# Fitting an antibody Fv to a helical face of a rubrerythrin-domain protein

A phenylalanine, the only aromatic residue in a largely polar site, stood out on the helical face of this target, a rubrerythrin diiron-binding domain-containing protein from Planctomycetota. Every structure and effect described here was computed by a predictive model, and none was measured.

Target sequence: MAKITQQDKDKIIGEFETMKSFEESARDLYLKISSEPSVENQRIKNTFAVIAKDEQRHAEIVQKIINIISNAL

Starting Fv: VH: QVQLVQSGAEVKKPGASVKVSCKASGYTFTERYLHWVRQAPGQGLEWVGWIFPFFGLTFYAQKFRGRVTMTRDTSISTAYMELSRLRSDDTAVYYCARLIGTLALGRVDRYPWGRGTLVTVSS VL: QAVLTQPPSVSGAPGQRVTISCTGSSSNFDDDYYVHWYQQLPGTAPKLLIYENSNRPSGVPDRFSGSKSGTSASLAITGLQAEDEADYYCQSYLWSTSTTVFGGGTQLTVL

Predicted complex (target, then binder):
Amino acid sequence: MAKITQQDKDKIIGEFETMKSFEESARDLYLKISSEPSVENQRIKNTFAVIAKDEQRHAEIVQKIINIISNAL
Amino acid sequence: QVQLVQSGAEVKKPGASVKVSCKASGYTFTERYLHWVRQAPGQGLEWVGWIFPFFGLTFYAQKFRGRVTMTRDTSISTAYMELSRLRSDDTAVYYCARLIGTLALGRVDRYPWGRGTLVTVSS
Amino acid sequence: QAVLTQPPSVSGAPGQRVTISCTGSSSNFDDDYYVHWYQQLPGTAPKLLIYENSNRPSGVPDRFSGSKSGTSASLAITGLQAEDEADYYCQSYLWSTSTTVFGGGTQLTVL
Repeated sequence: MAKITQQDKDKIIGEFETMKSFEESARDLYLKISSEPSVENQRIKNTFAVIAKDEQRHAEIVQKIINIISNAL
Repeated sequence: QVQLVQSGAEVKKPGASVKVSCKASGYTFTERYLHWVRQAPGQGLEWVGWIFPFFGLTFYAQKFRGRVTMTRDTSISTAYMELSRLRSDDTAVYYCARLIGTLALGRVDRYPWGRGTLVTVSS
Repeated sequence: QAVLTQPPSVSGAPGQRVTISCTGSSSNFDDDYYVHWYQQLPGTAPKLLIYENSNRPSGVPDRFSGSKSGTSASLAITGLQAEDEADYYCQSYLWSTSTTVFGGGTQLTVL
């Protein structure tokens, strides 16, 4: 039975790091929309600000997963 | 290993534009933020902006909005920073760098800086 | 407007301990922001020295340490050596505004 190598661990962490980067990019996209002057509907802007906070929380959860993998595996 | 290789030094006259390149290797270029930071002679580090290459999403420091454009060519893993309407106080070394946002992603030896590109603006 | 404030210079004799402060301005920097530190030797690009307030990358001597209390972070260098003569920058990222902030830099002189 093959043992988990440091290379295997680094690959798994890399996958979650990619996931975190895309959560952060979505957050930043939503922040940009929420502050865009040409978007006049305040309800739309507020919704994007809320969704941006959700993406930030998702990125934080992914970081916790990365930390667990780094410490346990 | 992660590397950022920048284009060579440039000499420009006031009012011209400059475009600096930064070729990335050793990581998946499209999936990570890339930052531009400049340093005038004898001065501190000044953040110019970032690009997220997958979407071409950019954000610029307010001082540079309207004069800077950051782009990329994903087929050659290369980012670009173009600064227009140059002034003598734009004379600086321009770095591309992977910077730590809130928290580091992965190993910290994967946050290199390019060696810098000197842009000199003189009449 | 978010600002990280550093002293412009510090100095110390070989073997001594020096500290460099980094203080966040305004409500943009609450108690939970993270600070990273860079060393810049003359004529070179900055190099990561401390990340996430207190973590030391592999290859950085343990005489370099970082800490943070409230809105103020500190870089400490013990057993000061001639090669430590450099410029030092703190850096944070404000996710809520999508911006990076550098401190003004501190020139360390070894006497």

Numbering is sequential along each chain, with no antibody scheme applied. Binder residues carry VH or VL, and the rest belong to the target.

In the starting model, that phenylalanine, Phe22, lay against VH Glu31, VH Phe52, VH Phe54 and VH Phe55. VH Arg32 paired with Glu17, VH Tyr33 hydrogen-bonded to Asp28, and VL Trp95 rested on Arg27 and Gln56. Each step was made on, and compared with, the best design so far, called the working design.

## CDR-L3 beside Arg27 and Leu31

Step 1 was VL S96Y, and the predicted binding outcome, relative to the start, was a gain. The serine had only grazed Leu31, and the tyrosine did the same. Next door, VL Trp95 picked up packing against Lys53, so the larger ring may have helped by positioning its neighbour, although its own contacts did not explain the gain. The edit was kept.

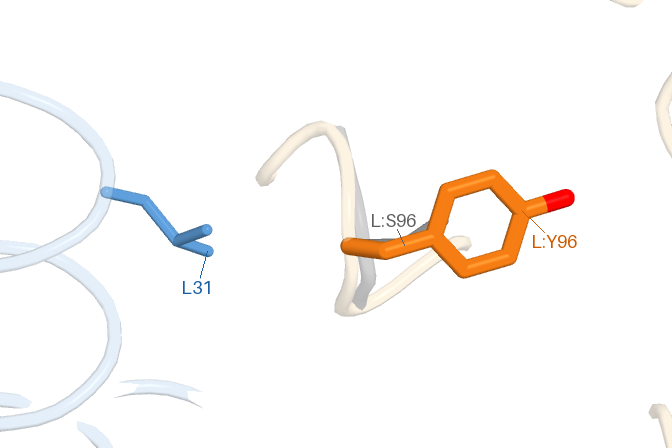
VL S96Y beside target Leu31, with the old side chain in gray, the new one in orange and the target in blue. These views use one predicted model apiece and draw its polar contacts as dashes; a bond that most other predictions lack is treated as absent in the text.

With VL W95Q in step 2, the modelled affinity fell. The tryptophan had lain across Arg27, Lys53 and Gln56, whereas glutamine offered only a backbone hydrogen bond to Arg27. VL Ser98 gained a hydrogen bond to Arg27, but VH lost contacts with Glu17, Ser21 and Phe22. Long polar side chains have hydrocarbon stems that an indole can cover, and glutamine was probably too small and polar for that job. The tryptophan stayed.

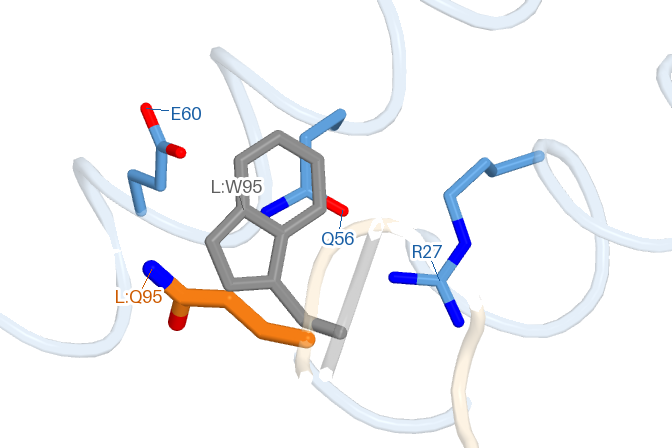
VL W95Q with target Arg27, Gln56 and Glu60, the old binder laid onto the new pose.

## CDR-H3 and the end of CDR-H2

Step 3, VH L103G, came out as a predicted improvement over the working design. Glycine gave up the leucine's packing on Gln63 and retained the backbone hydrogen bond to Lys20. No new contact accounted for the result. Plausibly the leucine had crowded CDR-H3 against the helices, or glycine allowed a more comfortable backbone turn. The edit was carried forward.

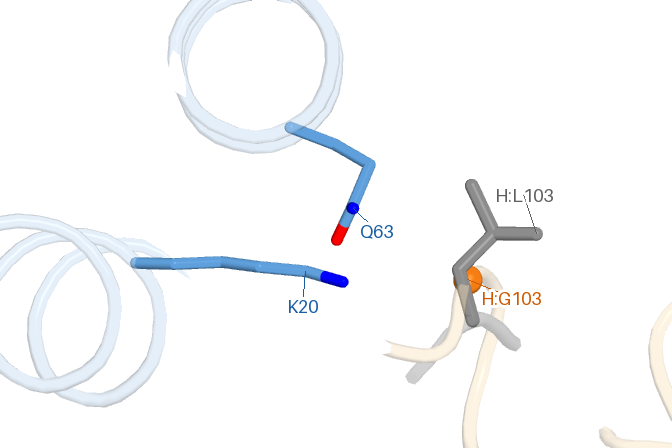
VH L103G with target Lys20 and Gln63.

Step 4 combined VH T58W/L105S, which on this prediction would make binding stronger. VH Trp58 preserved the threonine's backbone hydrogen bond to Lys32 and added packing against that lysine. VH Ser105 stayed against Glu17, as the leucine had, and added a hydrogen bond, a natural role for a hydroxyl beside a carboxylate. VH Thr102 also gained a backbone hydrogen bond to Glu24 and settled against Ala59 and Glu60, suggesting a better-seated loop. This step could not apportion the credit, and both edits joined the working design.

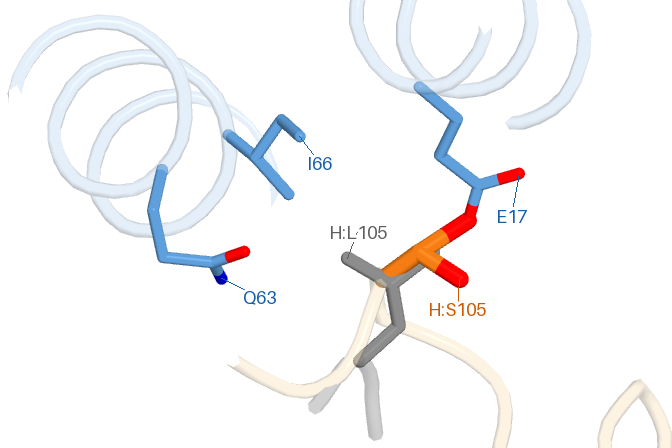
VH L105S with target Glu17, Gln63 and Ile66.

For VH W58Q in step 5, binding was expected to be on par with the working design's. Glutamine only brushed Lys32, losing both the packing and the backbone hydrogen bond. Those contacts therefore seemed to be worth little, which pointed to VH Ser105 as the likelier source of the previous gain. The tryptophan was retained.

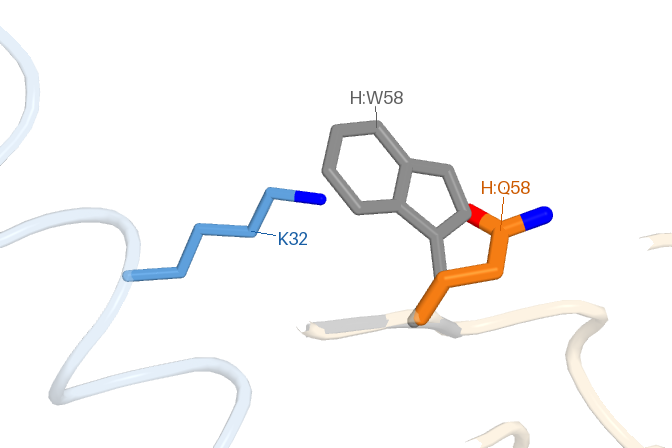
VH W58Q next to target Lys32.

## CDR-H1 and its neighbours along the Phe22 helix

Step 6 tried VH E31H, and the computed binding outcome was a wash. Histidine lost the glutamate's hydrogen bond to Thr18 but still leaned on Thr18 and Phe22 and kept the backbone hydrogen bond to Ser21. A negative charge was apparently unnecessary here. The working design was unchanged.

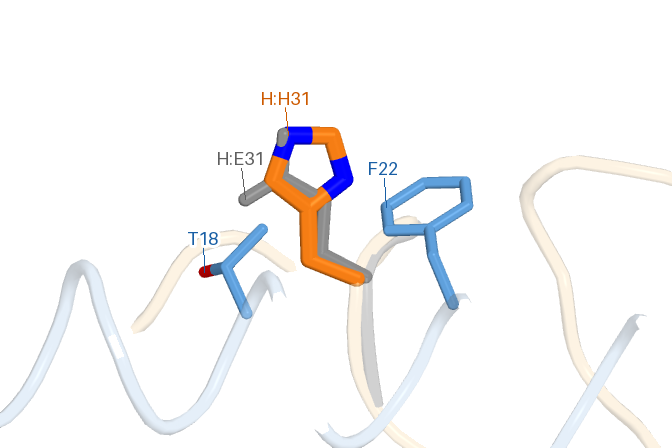
VH E31H with target Thr18 and Phe22.

With VH Y33R/L57I in step 7, predicted affinity fell sharply. The tyrosine had packed against Glu24 and Ser25, hydrogen-bonding to their backbone and to Asp28. Arginine replaced all that with a salt bridge to Asp28, while bringing its positive charge close to Arg27. The isoleucine reached only Ser25, where leucine had also covered Asp28 and Leu29. VH Arg32 lost contacts with Gly14 and Thr18, although VH Phe59 gained packing on Asp28 and Lys32. Trading a well-fitted ring for likely charge repulsion looked like the main cost, but neither edit was tested alone. Both were dropped.

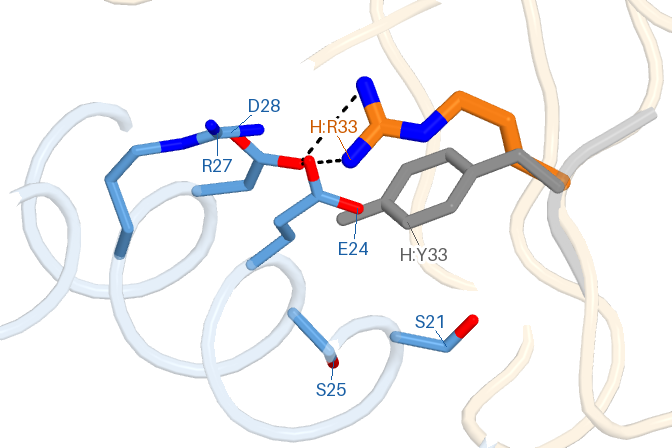
VH Y33R with target Ser21, Glu24, Ser25, Arg27 and Asp28.

Step 8, VH F55N, showed no departure from the working design in modelled affinity. The phenylalanine had rested on Phe22 and Ser25, while asparagine made no lasting contact. Elsewhere, VH Arg32 lost its salt bridge to Glu17 and VH Arg110 gained a hydrogen bond to the Asp10 backbone. Despite touching the site's only aromatic residue, this ring appeared dispensable. The edit was not adopted.

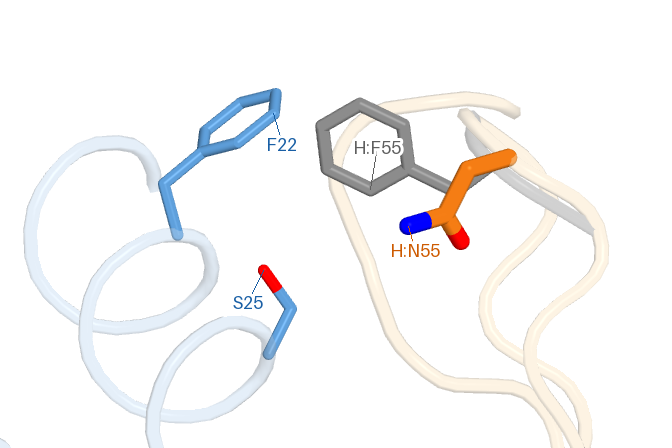
VH F55N with target Phe22 and Ser25.

Step 9 paired VH E31Q/S105R, which according to the model would make binding weaker. Glutamine reproduced the glutamate's contacts with Thr18, Ser21 and Phe22. The arginine, in CDR-H3, left Glu17 to form a salt bridge with Asp10 and lie against Ile13, and VH Thr102 lost its hold on Glu24 and Ala59. The arginine was thus the likelier culprit, its new ion pair perhaps coming at the price of a displaced loop. Neither edit was kept.

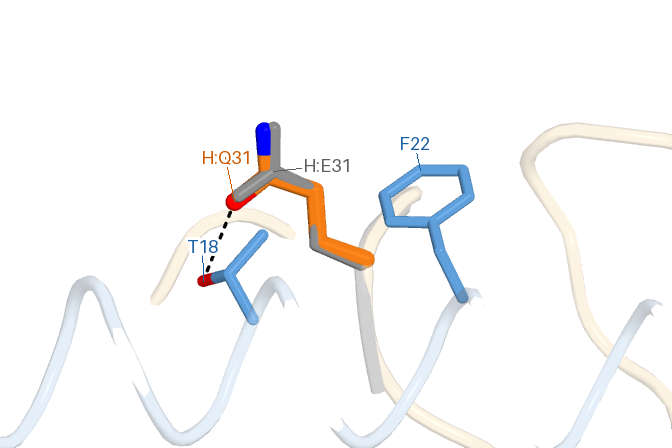
VH E31Q with target Thr18 and Phe22.

## Around the rim of the interface

For VL E52I in step 10, binding was expected to be weaker than the working design's. This CDR-L2 glutamate had scarcely reached Gln63, and isoleucine packed against it. However, VH Thr102 came away from Ala59 and Glu60, and VL Tyr93 switched its hydrogen bond from Arg27 to Asp28. The added local contact may have disturbed the neighbouring loops, and the glutamate stayed.

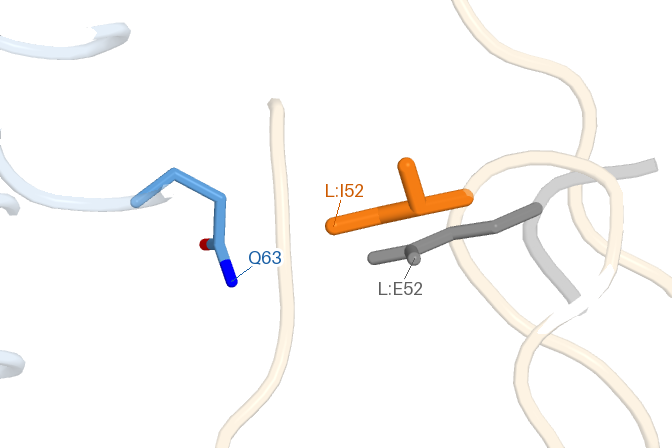
VL E52I beside target Gln63.

Step 11 was VH F55M, and its predicted effect on binding was a wash. Methionine merely skimmed Ser25 and gave up the packing on Phe22. As with asparagine, losing the ring cost nothing evident and brought no benefit, so phenylalanine remained.

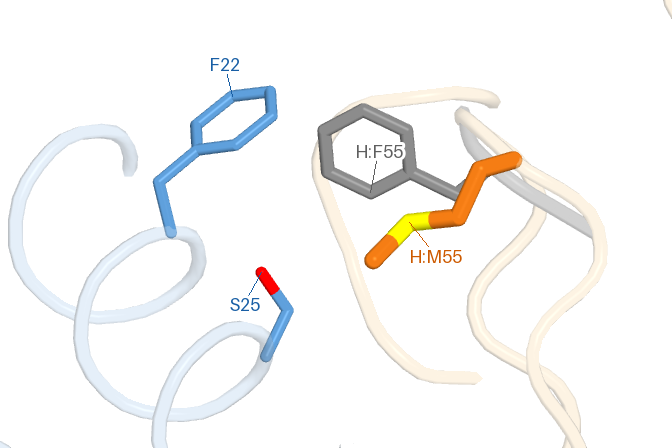
VH F55M with target Phe22 and Ser25.

With VH G103S/R110K in step 12, computed affinity dropped. Serine lost the glycine's backbone hydrogen bond to Lys20 and made only glancing contact with Glu17, Lys20 and Gln63. Lysine did not maintain the arginine's salt bridge to Asp10. VH Thr102 again lost contacts with Glu24 and Ala59, while VL Tyr93 gained a hydrogen bond to Asp28. A loop that preferred glycine to both leucine and serine would fit this result, though the paired edit left the cause open. Both were discarded.

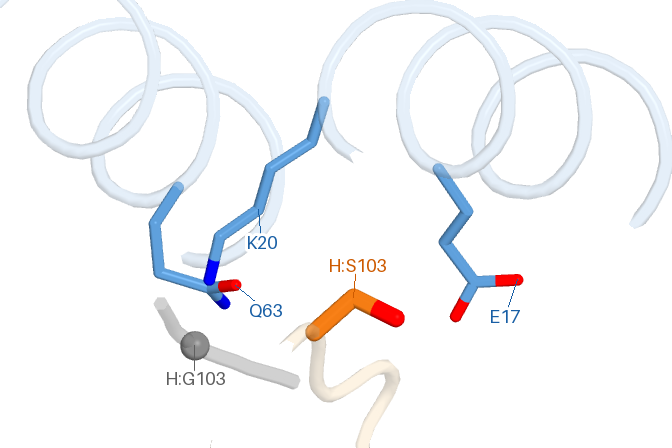
VH G103S with target Glu17, Lys20 and Gln63, the old binder laid onto the new pose.

Step 13, VL Y93H, left predicted affinity level with the working design's. The tyrosine had both packed against Arg27 and hydrogen-bonded to it, while the shorter histidine hardly met it. Perhaps VL Trp95 already covered that arginine well enough. The tyrosine was retained.

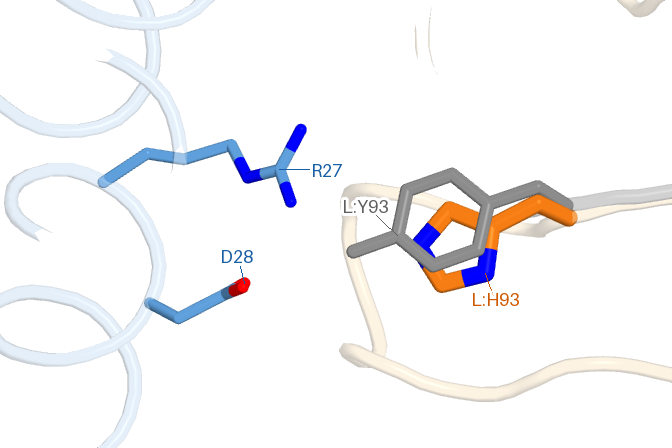
VL Y93H with target Arg27 and Asp28.

Step 14 introduced VH L57Q/R110N, which on this prediction would make binding no different. Glutamine exchanged the leucine's packing on Asp28 and Leu29 for hydrogen bonds to the side chain and backbone of Ser25. Asparagine lost the Asp10 salt bridge and found no steady partner. VH Phe55 also slipped off Ser25, and VH Trp58 lost its backbone hydrogen bond to Lys32. Unless opposing effects cancelled, both positions were tolerant, which would further implicate VH Y33R in step 7 and VH G103S in step 12. The pair was not carried forward.

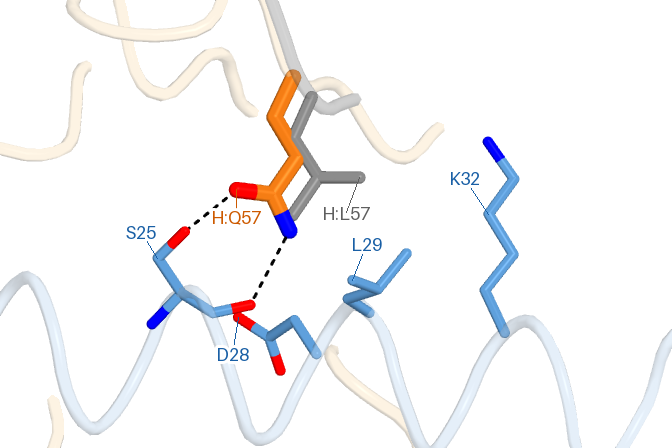
VH L57Q with target Ser25, Asp28, Leu29 and Lys32.

## CDR-H3 facing Glu17

For VH S105H in step 15, the expectation was weaker binding than the working design's. Histidine gave up the serine's hydrogen bond and packing with Glu17 and lay against Ile13, much as arginine had. VH Thr102 lost its backbone hydrogen bond to Glu24 and its packing on Ala59 and Glu60. New contacts from VL Glu52 to Gln63 and from VL Tyr93 to Asp28 evidently did not compensate. Bulk here seemed to unseat the loop, and the edit was dropped.

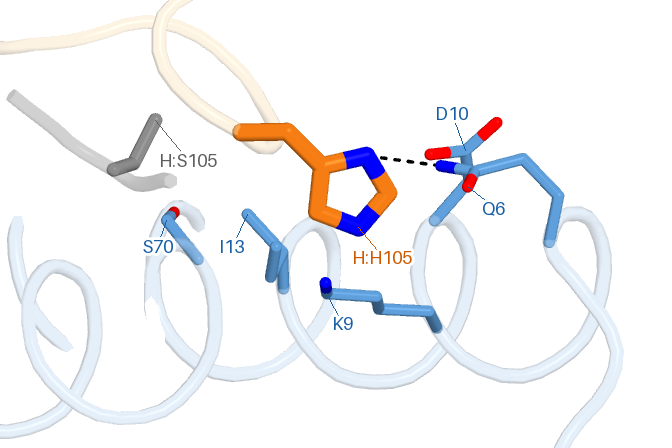
VH S105H with target Gln6, Lys9, Asp10, Ile13 and Ser70, the old binder laid onto the new pose.

Step 16 tried VH S105N, and the modelled binding outcome was a loss. Asparagine hovered near Ile13, Glu17, Gln63, Ile66 and Ser70 without replacing the serine's hydrogen bond to Glu17. Polarity alone was apparently insufficient, and serine probably had the short reach needed to meet the carboxylate. It stayed in the working design.

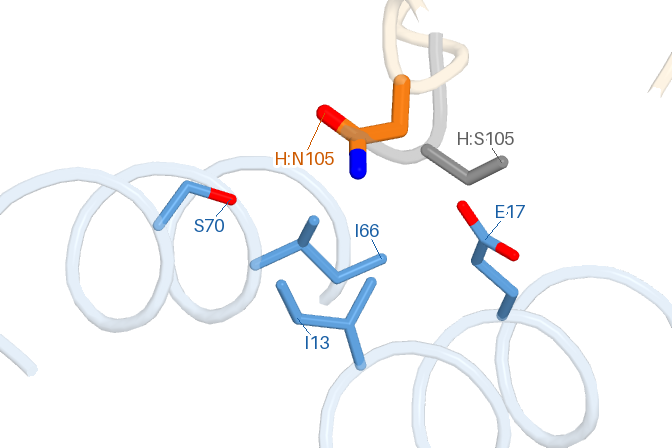
VH S105N with target Ile13, Glu17, Ile66 and Ser70.

## The CDR-H2 rings around Phe22

With VH F52V in step 17, predicted affinity declined. The phenylalanine had spanned Ser21, Phe22 and Ser25, a full turn of helix, whereas valine only just reached Ser25. Small serines leave room for a flat ring to lie close to a helix, and valine, though hydrophobic, was presumably too short to fill that space. The edit was rejected.

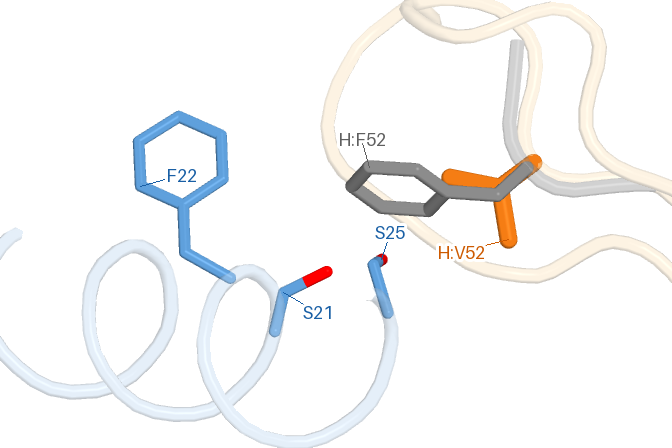
VH F52V with target Ser21, Phe22 and Ser25.

Step 18, VH F55Y, brought no change from the working design in computed affinity. Tyrosine sat on Phe22 and Ser25 just as phenylalanine had, and its hydroxyl added no hydrogen bond to the target. This matched the position's indifference to asparagine and methionine, and phenylalanine was kept.

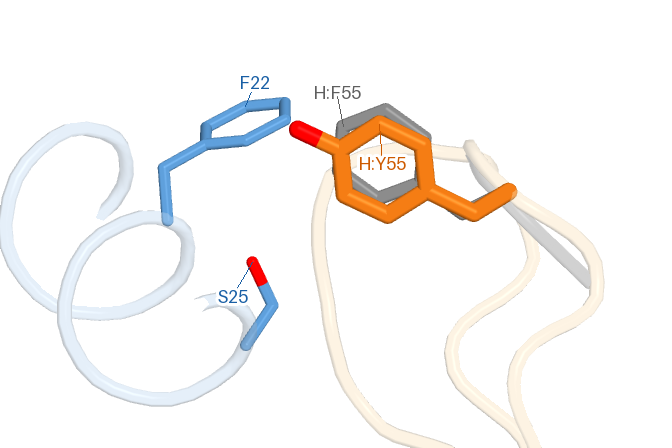
VH F55Y with target Phe22 and Ser25.

## The interface as a whole

The best design overall was the one reached in step 4, carrying VL S96Y and VH T58W/L103G/L105S. It was predicted to bind far better than the start, and its interface was modelled with confidence.

Final Fv: VH: QVQLVQSGAEVKKPGASVKVSCKASGYTFTERYLHWVRQAPGQGLEWVGWIFPFFGLWFYAQKFRGRVTMTRDTSISTAYMELSRLRSDDTAVYYCARLIGTGASGRVDRYPWGRGTLVTVSS VL: QAVLTQPPSVSGAPGQRVTISCTGSSSNFDDDYYVHWYQQLPGTAPKLLIYENSNRPSGVPDRFSGSKSGTSASLAITGLQAEDEADYYCQSYLWYTSTTVFGGGTQLTVL

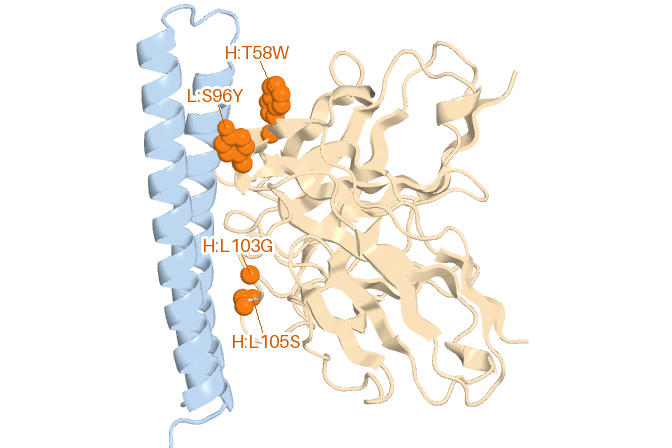
The whole final complex, with the target in pale blue, the binder in pale orange and the side chains that differ from the start as orange spheres.

The predictions favored broad aromatic side chains at the core: VH Phe52 over Ser21, Phe22 and Ser25, VL Trp95 across Arg27, Lys53 and Gln56, and probably VH Tyr33 at Glu24, Ser25 and Asp28. Tyrosine also outdid serine at VL 96. In CDR-H3 they favored small residues, with glycine at VH 103 and a serine at VH 105 hydrogen-bonded to Glu17, an arrangement that seemed to let VH Thr102 settle against Glu24, Ala59 and Glu60.

VH 31, VH 55, VH 58 and VL 93 tolerated the single edits tried, and VH 57 and VH 110 tolerated a joint change. VH Arg32, VH Trp50 and VH Phe54 contacted the target but were never varied, so their importance remained unknown.

The predictions argued against shrinking the core rings, enlarging VH 103 or VH 105, placing isoleucine at VL 52 and, less certainly, putting a positive charge beside Arg27. On this charged surface, they favored well-placed rings and a closely seated CDR-H3 over new salt bridges made at the expense of fit.